User: The target is a DUF5880 domain-containing protein.

Target sequence: MNKAILIREKFGDVVEIDLDISPHKNEIFKIVEGRQTFIGQWPDIDVVIMKPEDGKVKNENTLPPPFDTEDVYGKILLVRMDEHSEPQDFTLEEFKSFCLRHKRLPV

Starting minibinder: SEEEEYEEELEREERIFREVLGGESEEFILKLLNAYKRIMKLVFRLGNLNQAAIVEANRRSLKNYSPEAQEALERVLDEIERQ

Model: All structures and binding effects here are computed predictions, not measurements.

User: The first step puts glutamine in place of binder Lys63, which touches target Pro66 and hydrogen-bonds through its backbone to target Arg104. Does that push affinity up or down?

Model: Neither direction, the predictions suggest. Gln63 loses that bond but touches target Pro66 and Phe67. The starting design remains the template, the best so far on which each step builds.

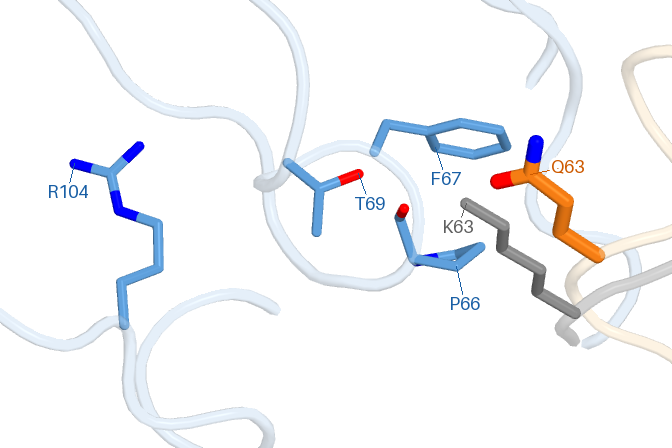
Glutamine (orange) in place of Lys63 (gray), with target Pro66, Phe67 and Arg104 (blue). The close-ups each come from a single predicted structure, whose polar contacts are dashed; the text goes by what most predictions agree on, which may be fewer bonds.

User: Next come leucine in place of binder Ile39, which touches target Gln41, and alanine in place of Arg45, which touches target Ile21 and salt-bridges to Glu86. Is binding diminished?

Model: No; predicted binding is enhanced, and both enter the template. Leu39 rests against target Phe38 and Val48, while Ala45 only grazes target Ile21 through His24. Leucine's shape may suit that hydrophobic patch, though this step cannot separate the substitutions.

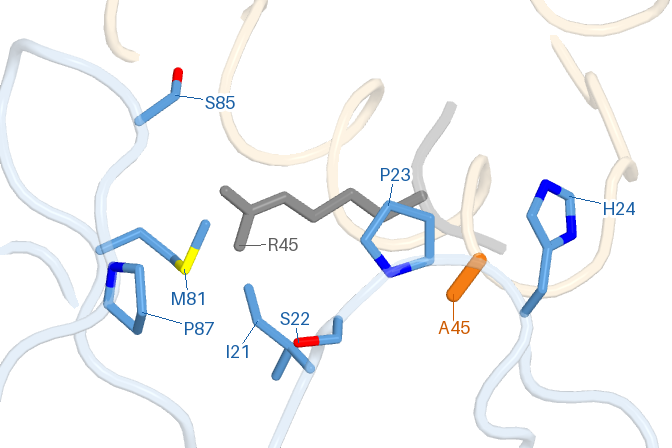
Alanine in place of Arg45, with target Ile21 through His24.

User: Binder Leu42 nestles among target Ile21, Phe38, Val48, Met50 and Met81, and binder Arg60 hydrogen-bonds to the backbone of target Phe38 and Ile39. With tryptophan in place of each, is affinity lost?

Model: Yes, a large loss is predicted, so neither is kept. No reliable bound arrangement emerges. Tryptophan may overfill Leu42's space, but either substitution could be responsible.

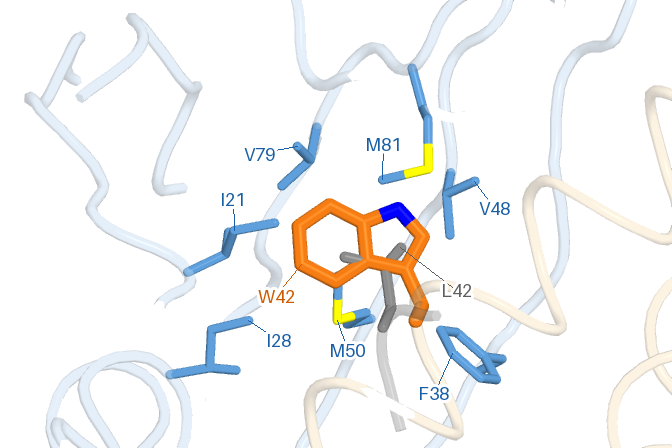
Tryptophan in place of Leu42, with target Phe38, Val48, Met50 and Met81.

User: I'd welcome your opinion on valine in place of Arg60, the binder residue making those backbone bonds. Up or down?

Model: Neither, as modelled, and the template stands. Valine cannot make those bonds but touches target Phe38, so they appear dispensable.

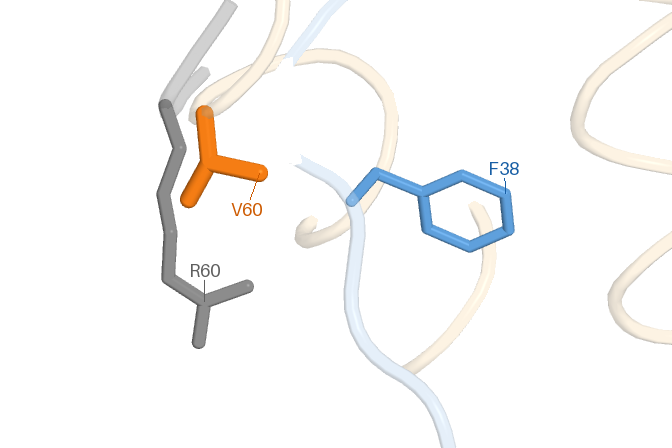
Valine in place of Arg60, with target Phe38 and the old binder overlaid on the new pose.

User: Is binding diminished with arginine back in place of Ala45, which skims target Ile21 through His24?

Model: No, it is predicted to be undiminished; the template keeps alanine. Restoring the salt bridge to target Glu86 brings no clear benefit, which suggests that binder Leu39 drives the earlier gain.

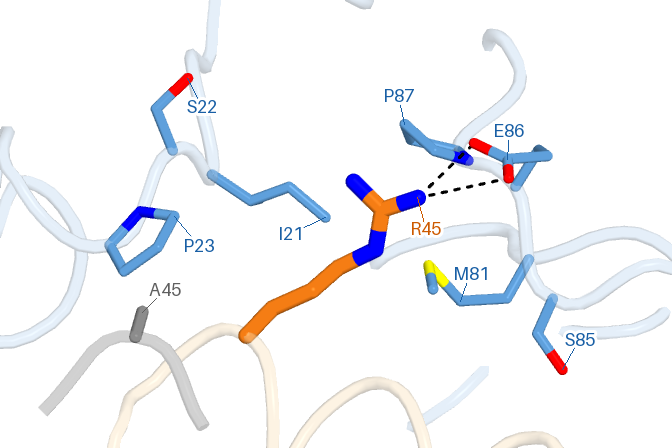
Arginine in place of Ala45, with target Ile21 and Glu86.

User: Now take tyrosine in place of Ile54, which touches target Phe38, and histidine in place of Asn64, which touches target Pro43 and Pro66 and bonds to Gln41's backbone. Does this variant lose affinity?

Model: Yes, predicted affinity is lost, and both are dropped. Tyr54 finds no stable partner, while His64 meets target Phe67 and Glu70. Binder Arg60 and Ser61 lose their bonds to the target backbone, so the pair may displace the binder's third helix.

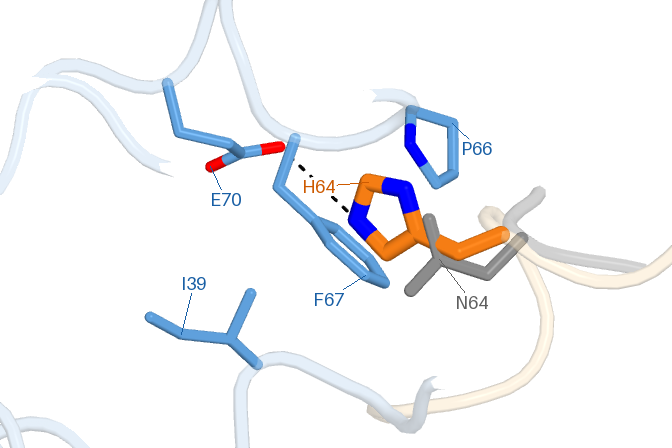
Histidine in place of Asn64, with target Phe67 and Glu70 and the old binder overlaid on the new pose.

User: Which way does affinity move with alanine in place of Leu39, which lies against target Phe38 and Val48?

Model: Sharply down, in the prediction, so leucine stays. There is no dependable model of the complex, but a methyl group probably leaves this hydrophobic patch unfilled.

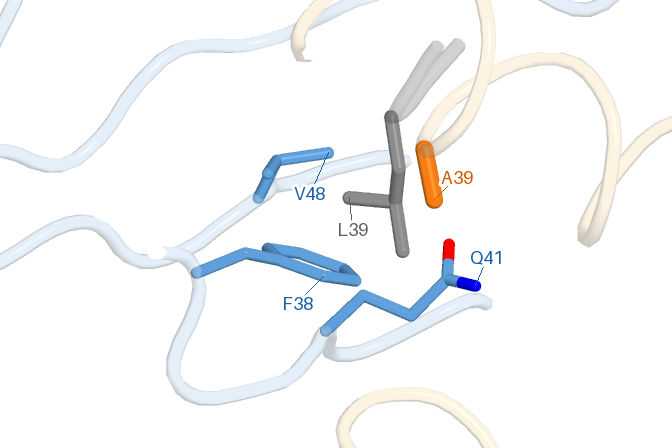
Alanine in place of Leu39, with target Phe38, Gln41 and Val48.

User: Is binding diminished with phenylalanine in place of Ala57, which meets target Phe38 from the third helix?

Model: Yes, predicted binding is greatly diminished, and alanine remains. The binder cannot be placed with confidence; perhaps there is no room for another ring beside target Phe38.

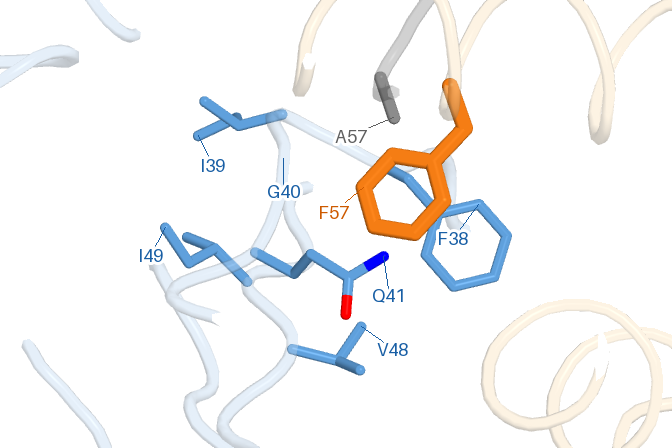
Phenylalanine in place of Ala57, with target Phe38 through Gln41.

User: Binder Leu46, on the second helix, touches target Asn26 and Gln36. Does a variant with alanine in its place lose affinity?

Model: No, it gains a great deal of predicted affinity and becomes the template. Ala46 still touches target Gln36, whose backbone now bonds to binder Asn48. Binder Ala45 settles against target Ile21, and binder Arg38's backbone bonds to target Ser85. Removing bulk probably lets the helix sit closer.

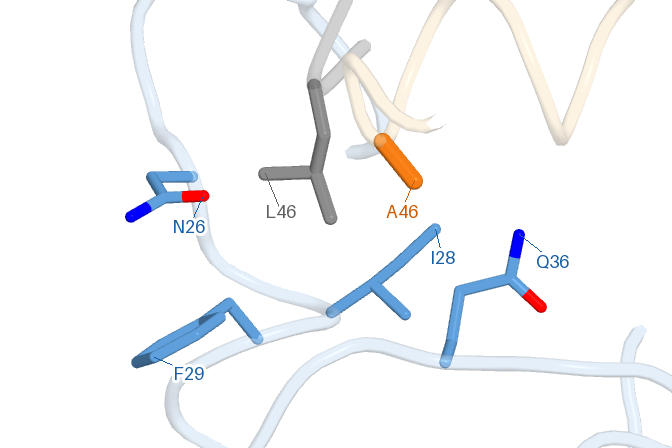
Alanine in place of Leu46, with target Asn26, Ile28 and Gln36.

User: Does proline in place of Leu39, still against target Phe38 and Val48, push affinity up or down?

Model: Far down, by prediction, leaving the template unchanged. Pro39 touches target Phe38 but misses Val48, and binder Arg38, Phe44 and Asn48 lose contacts. Proline is shorter and lacks a backbone amide hydrogen, so it probably distorts the middle of this helix.

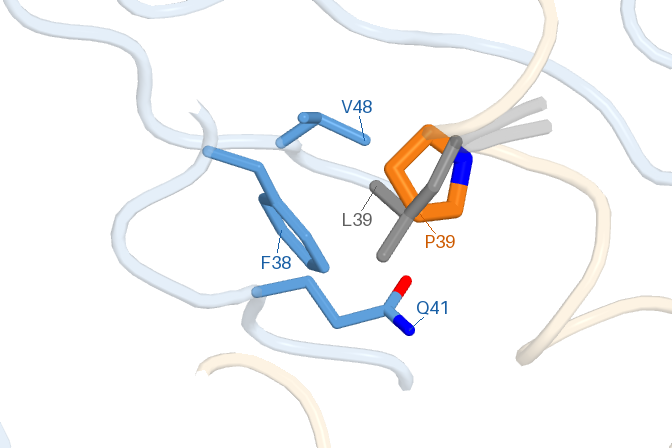
Proline in place of Leu39, with target Phe38, Gln41 and Val48.

User: This step puts proline in place of Ala35 and glutamate in place of Asn58. Both old residues hydrogen-bond to target Gln41, the alanine through its backbone. Is binding diminished?

Model: No; computed binding is enhanced, and both join the template. The bonds persist, Pro35 adds contact with target Pro43, and binder Leu39 reaches target Gln41, although binder Asn48 loses some hydrogen bonds. Packing between the proline rings may help, but neither substitution is tested alone.

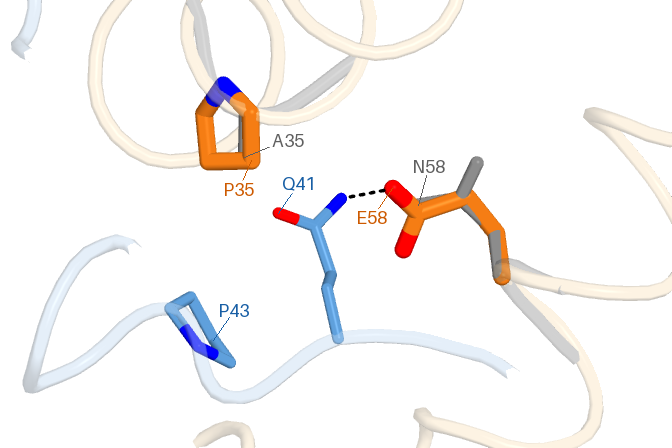
Proline in place of Ala35 and glutamate in place of Asn58, with target Gln41 and Pro43.

User: Is affinity lost with methionine in place of Leu39, now touching target Phe38, Gln41 and Val48?

Model: No, modelled affinity is preserved, though the template retains leucine. Methionine reaches the same residues, suggesting that a flexible hydrophobic chain of similar size serves as well.

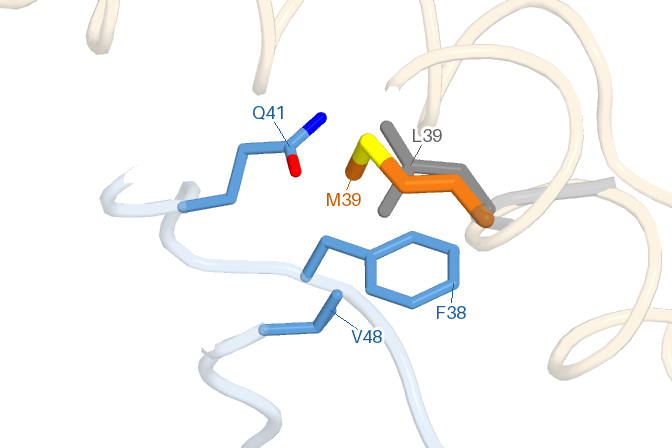
Methionine in place of Leu39, with target Phe38, Gln41 and Val48.

User: Consider tyrosine in place of Ala53, which brushes target Thr37 and Phe38, with lysine in place of Asn64, which bonds to target Gln41's backbone beside Pro43 and Pro66. Up or down?

Model: Down, the predictions say, so neither carries forward. Tyr53 hydrogen-bonds to target Glu53 and Lys64 salt-bridges to target Asp44. However, the backbone bond disappears, and binder Pro35 parts from target Pro43. The larger side chains may disturb the fit despite their new partners.

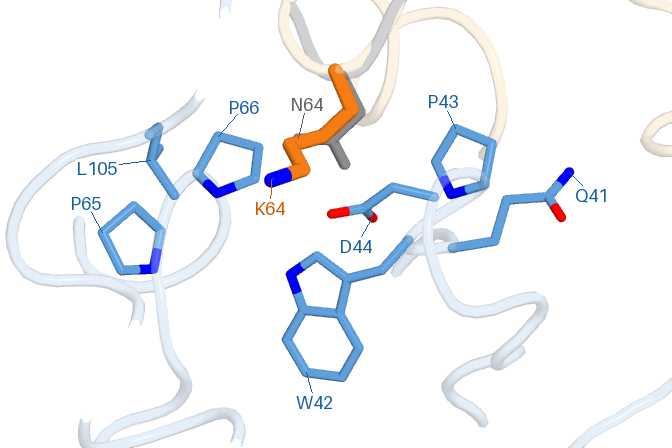
Lysine in place of Asn64, with target Trp42, Pro43, Asp44 and Pro66.

User: Is binding diminished with alanine in place of Val43, which leans on target Phe38?

Model: No; it is predicted to be enhanced, making this the template. Ala43 keeps that contact, binder Ala46 reaches target Ile28, and binder Asn34 and Asn48 bond to the backbones of target Glu83 and Gln36, respectively. Again, a smaller side chain seems to permit closer seating.

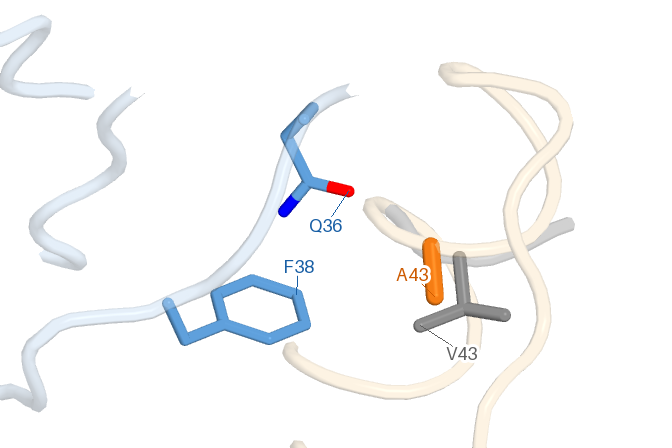
Alanine in place of Val43, with target Gln36 and Phe38.

User: Does the binder lose affinity with phenylalanine in place of Tyr65, a loop residue against target Pro43?

Model: No, expected affinity is preserved, and the template is unchanged. The ring keeps the same contact, so the hydroxyl appears unnecessary.

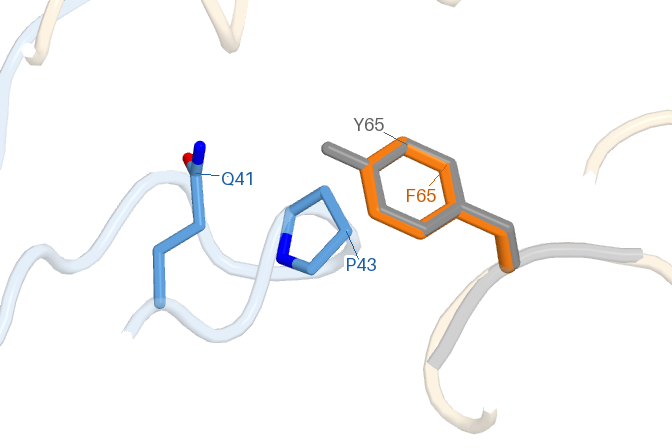
Phenylalanine in place of Tyr65, with target Gln41 and Pro43.

User: What about glutamine in place of Asn64, with its bond to target Gln41's backbone? Does affinity rise or fall?

Model: Neither, it seems from the predictions, so asparagine stays. Gln64 loses the bond but touches target Trp42 as well as Pro43 and Pro66, which may compensate.

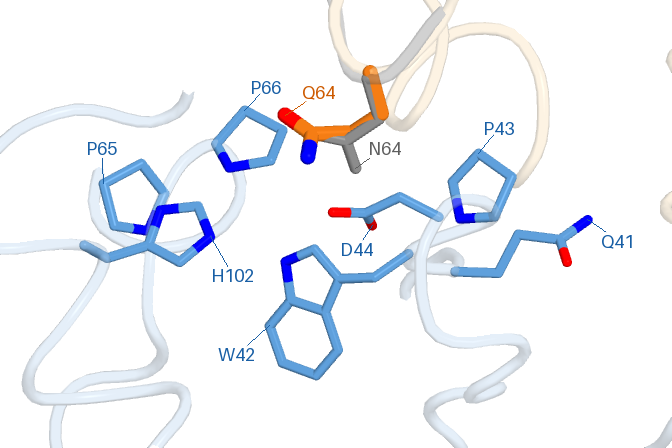
Glutamine in place of Asn64, with target Gln41, Trp42, Pro43 and Pro66.

User: Take methionine in place of Leu39, against target Phe38, Gln41 and Val48, plus lysine in place of Leu42, among target Ile21, Phe38, Val48, Met50 and Met81. Is binding diminished?

Model: Yes, severely in the prediction, and the pair is dropped. Met39 keeps its partners, while Lys42 loses target Ile21 and Val48 and picks up Val79. Since methionine alone is tolerated in an earlier template, the likely cause is burying lysine's charge in a hydrophobic pocket.

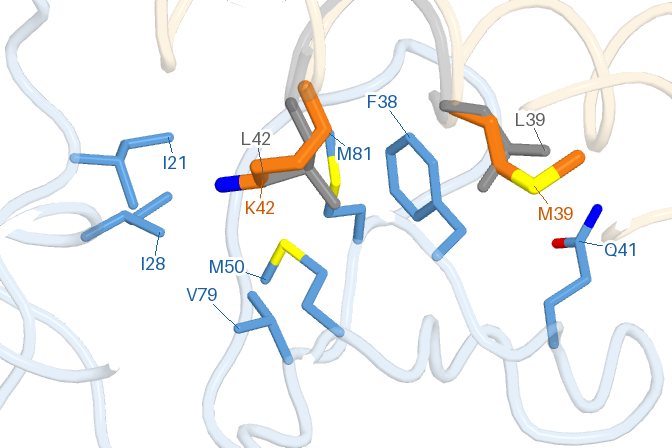
Lysine in place of Leu42 and methionine in place of Leu39, with target Phe38, Met50, Val79 and Met81.

User: Which design ranks best overall?

Model: The template carrying Pro35, Leu39, Ala43, Ala45, Ala46 and Glu58. It is predicted to bind far better than the start, with a confidently modelled interface.

Its sequence: SEEEEYEEELEREERIFREVLGGESEEFILKLLNPYKRLMKLAFAAGNLNQAAIVEAERRSLKNYSPEAQEALERVLDEIERQ

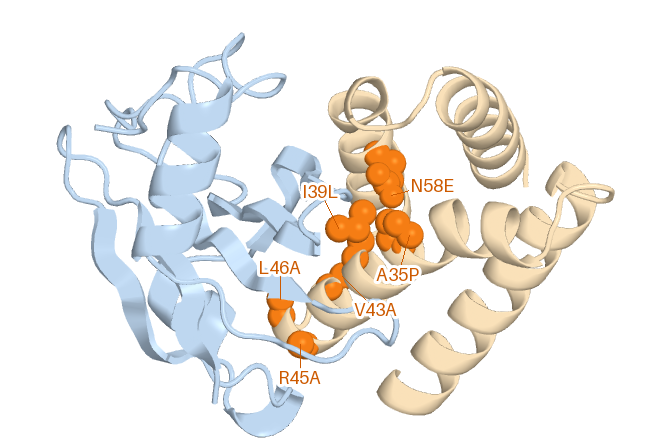
The final complex, with the target pale blue, the binder pale orange and the substituted side chains as orange spheres.

User: What does this target want from a binder?

Model: The predictions favor medium-sized hydrophobic side chains against target Phe38, Val48, Met50 and Met81: leucine or methionine at binder position 39 and leucine at 42. Around them they favor small residues, with alanine at 43, 57 and especially 46. Binder Pro35 and Glu58 are favored as a pair beside target Gln41.

Binder positions 45, 60, 63 and 65 tolerate the substitutions tried singly. Position 64 accepts asparagine or glutamine, while histidine and lysine there appear only in pairs that fare worse. The predictions argue against alanine or proline at 39, a large ring at 57, probably charge at 42, and tryptophan at 42 and 60 together. Overall, they reward a close hydrophobic fit more than added salt bridges.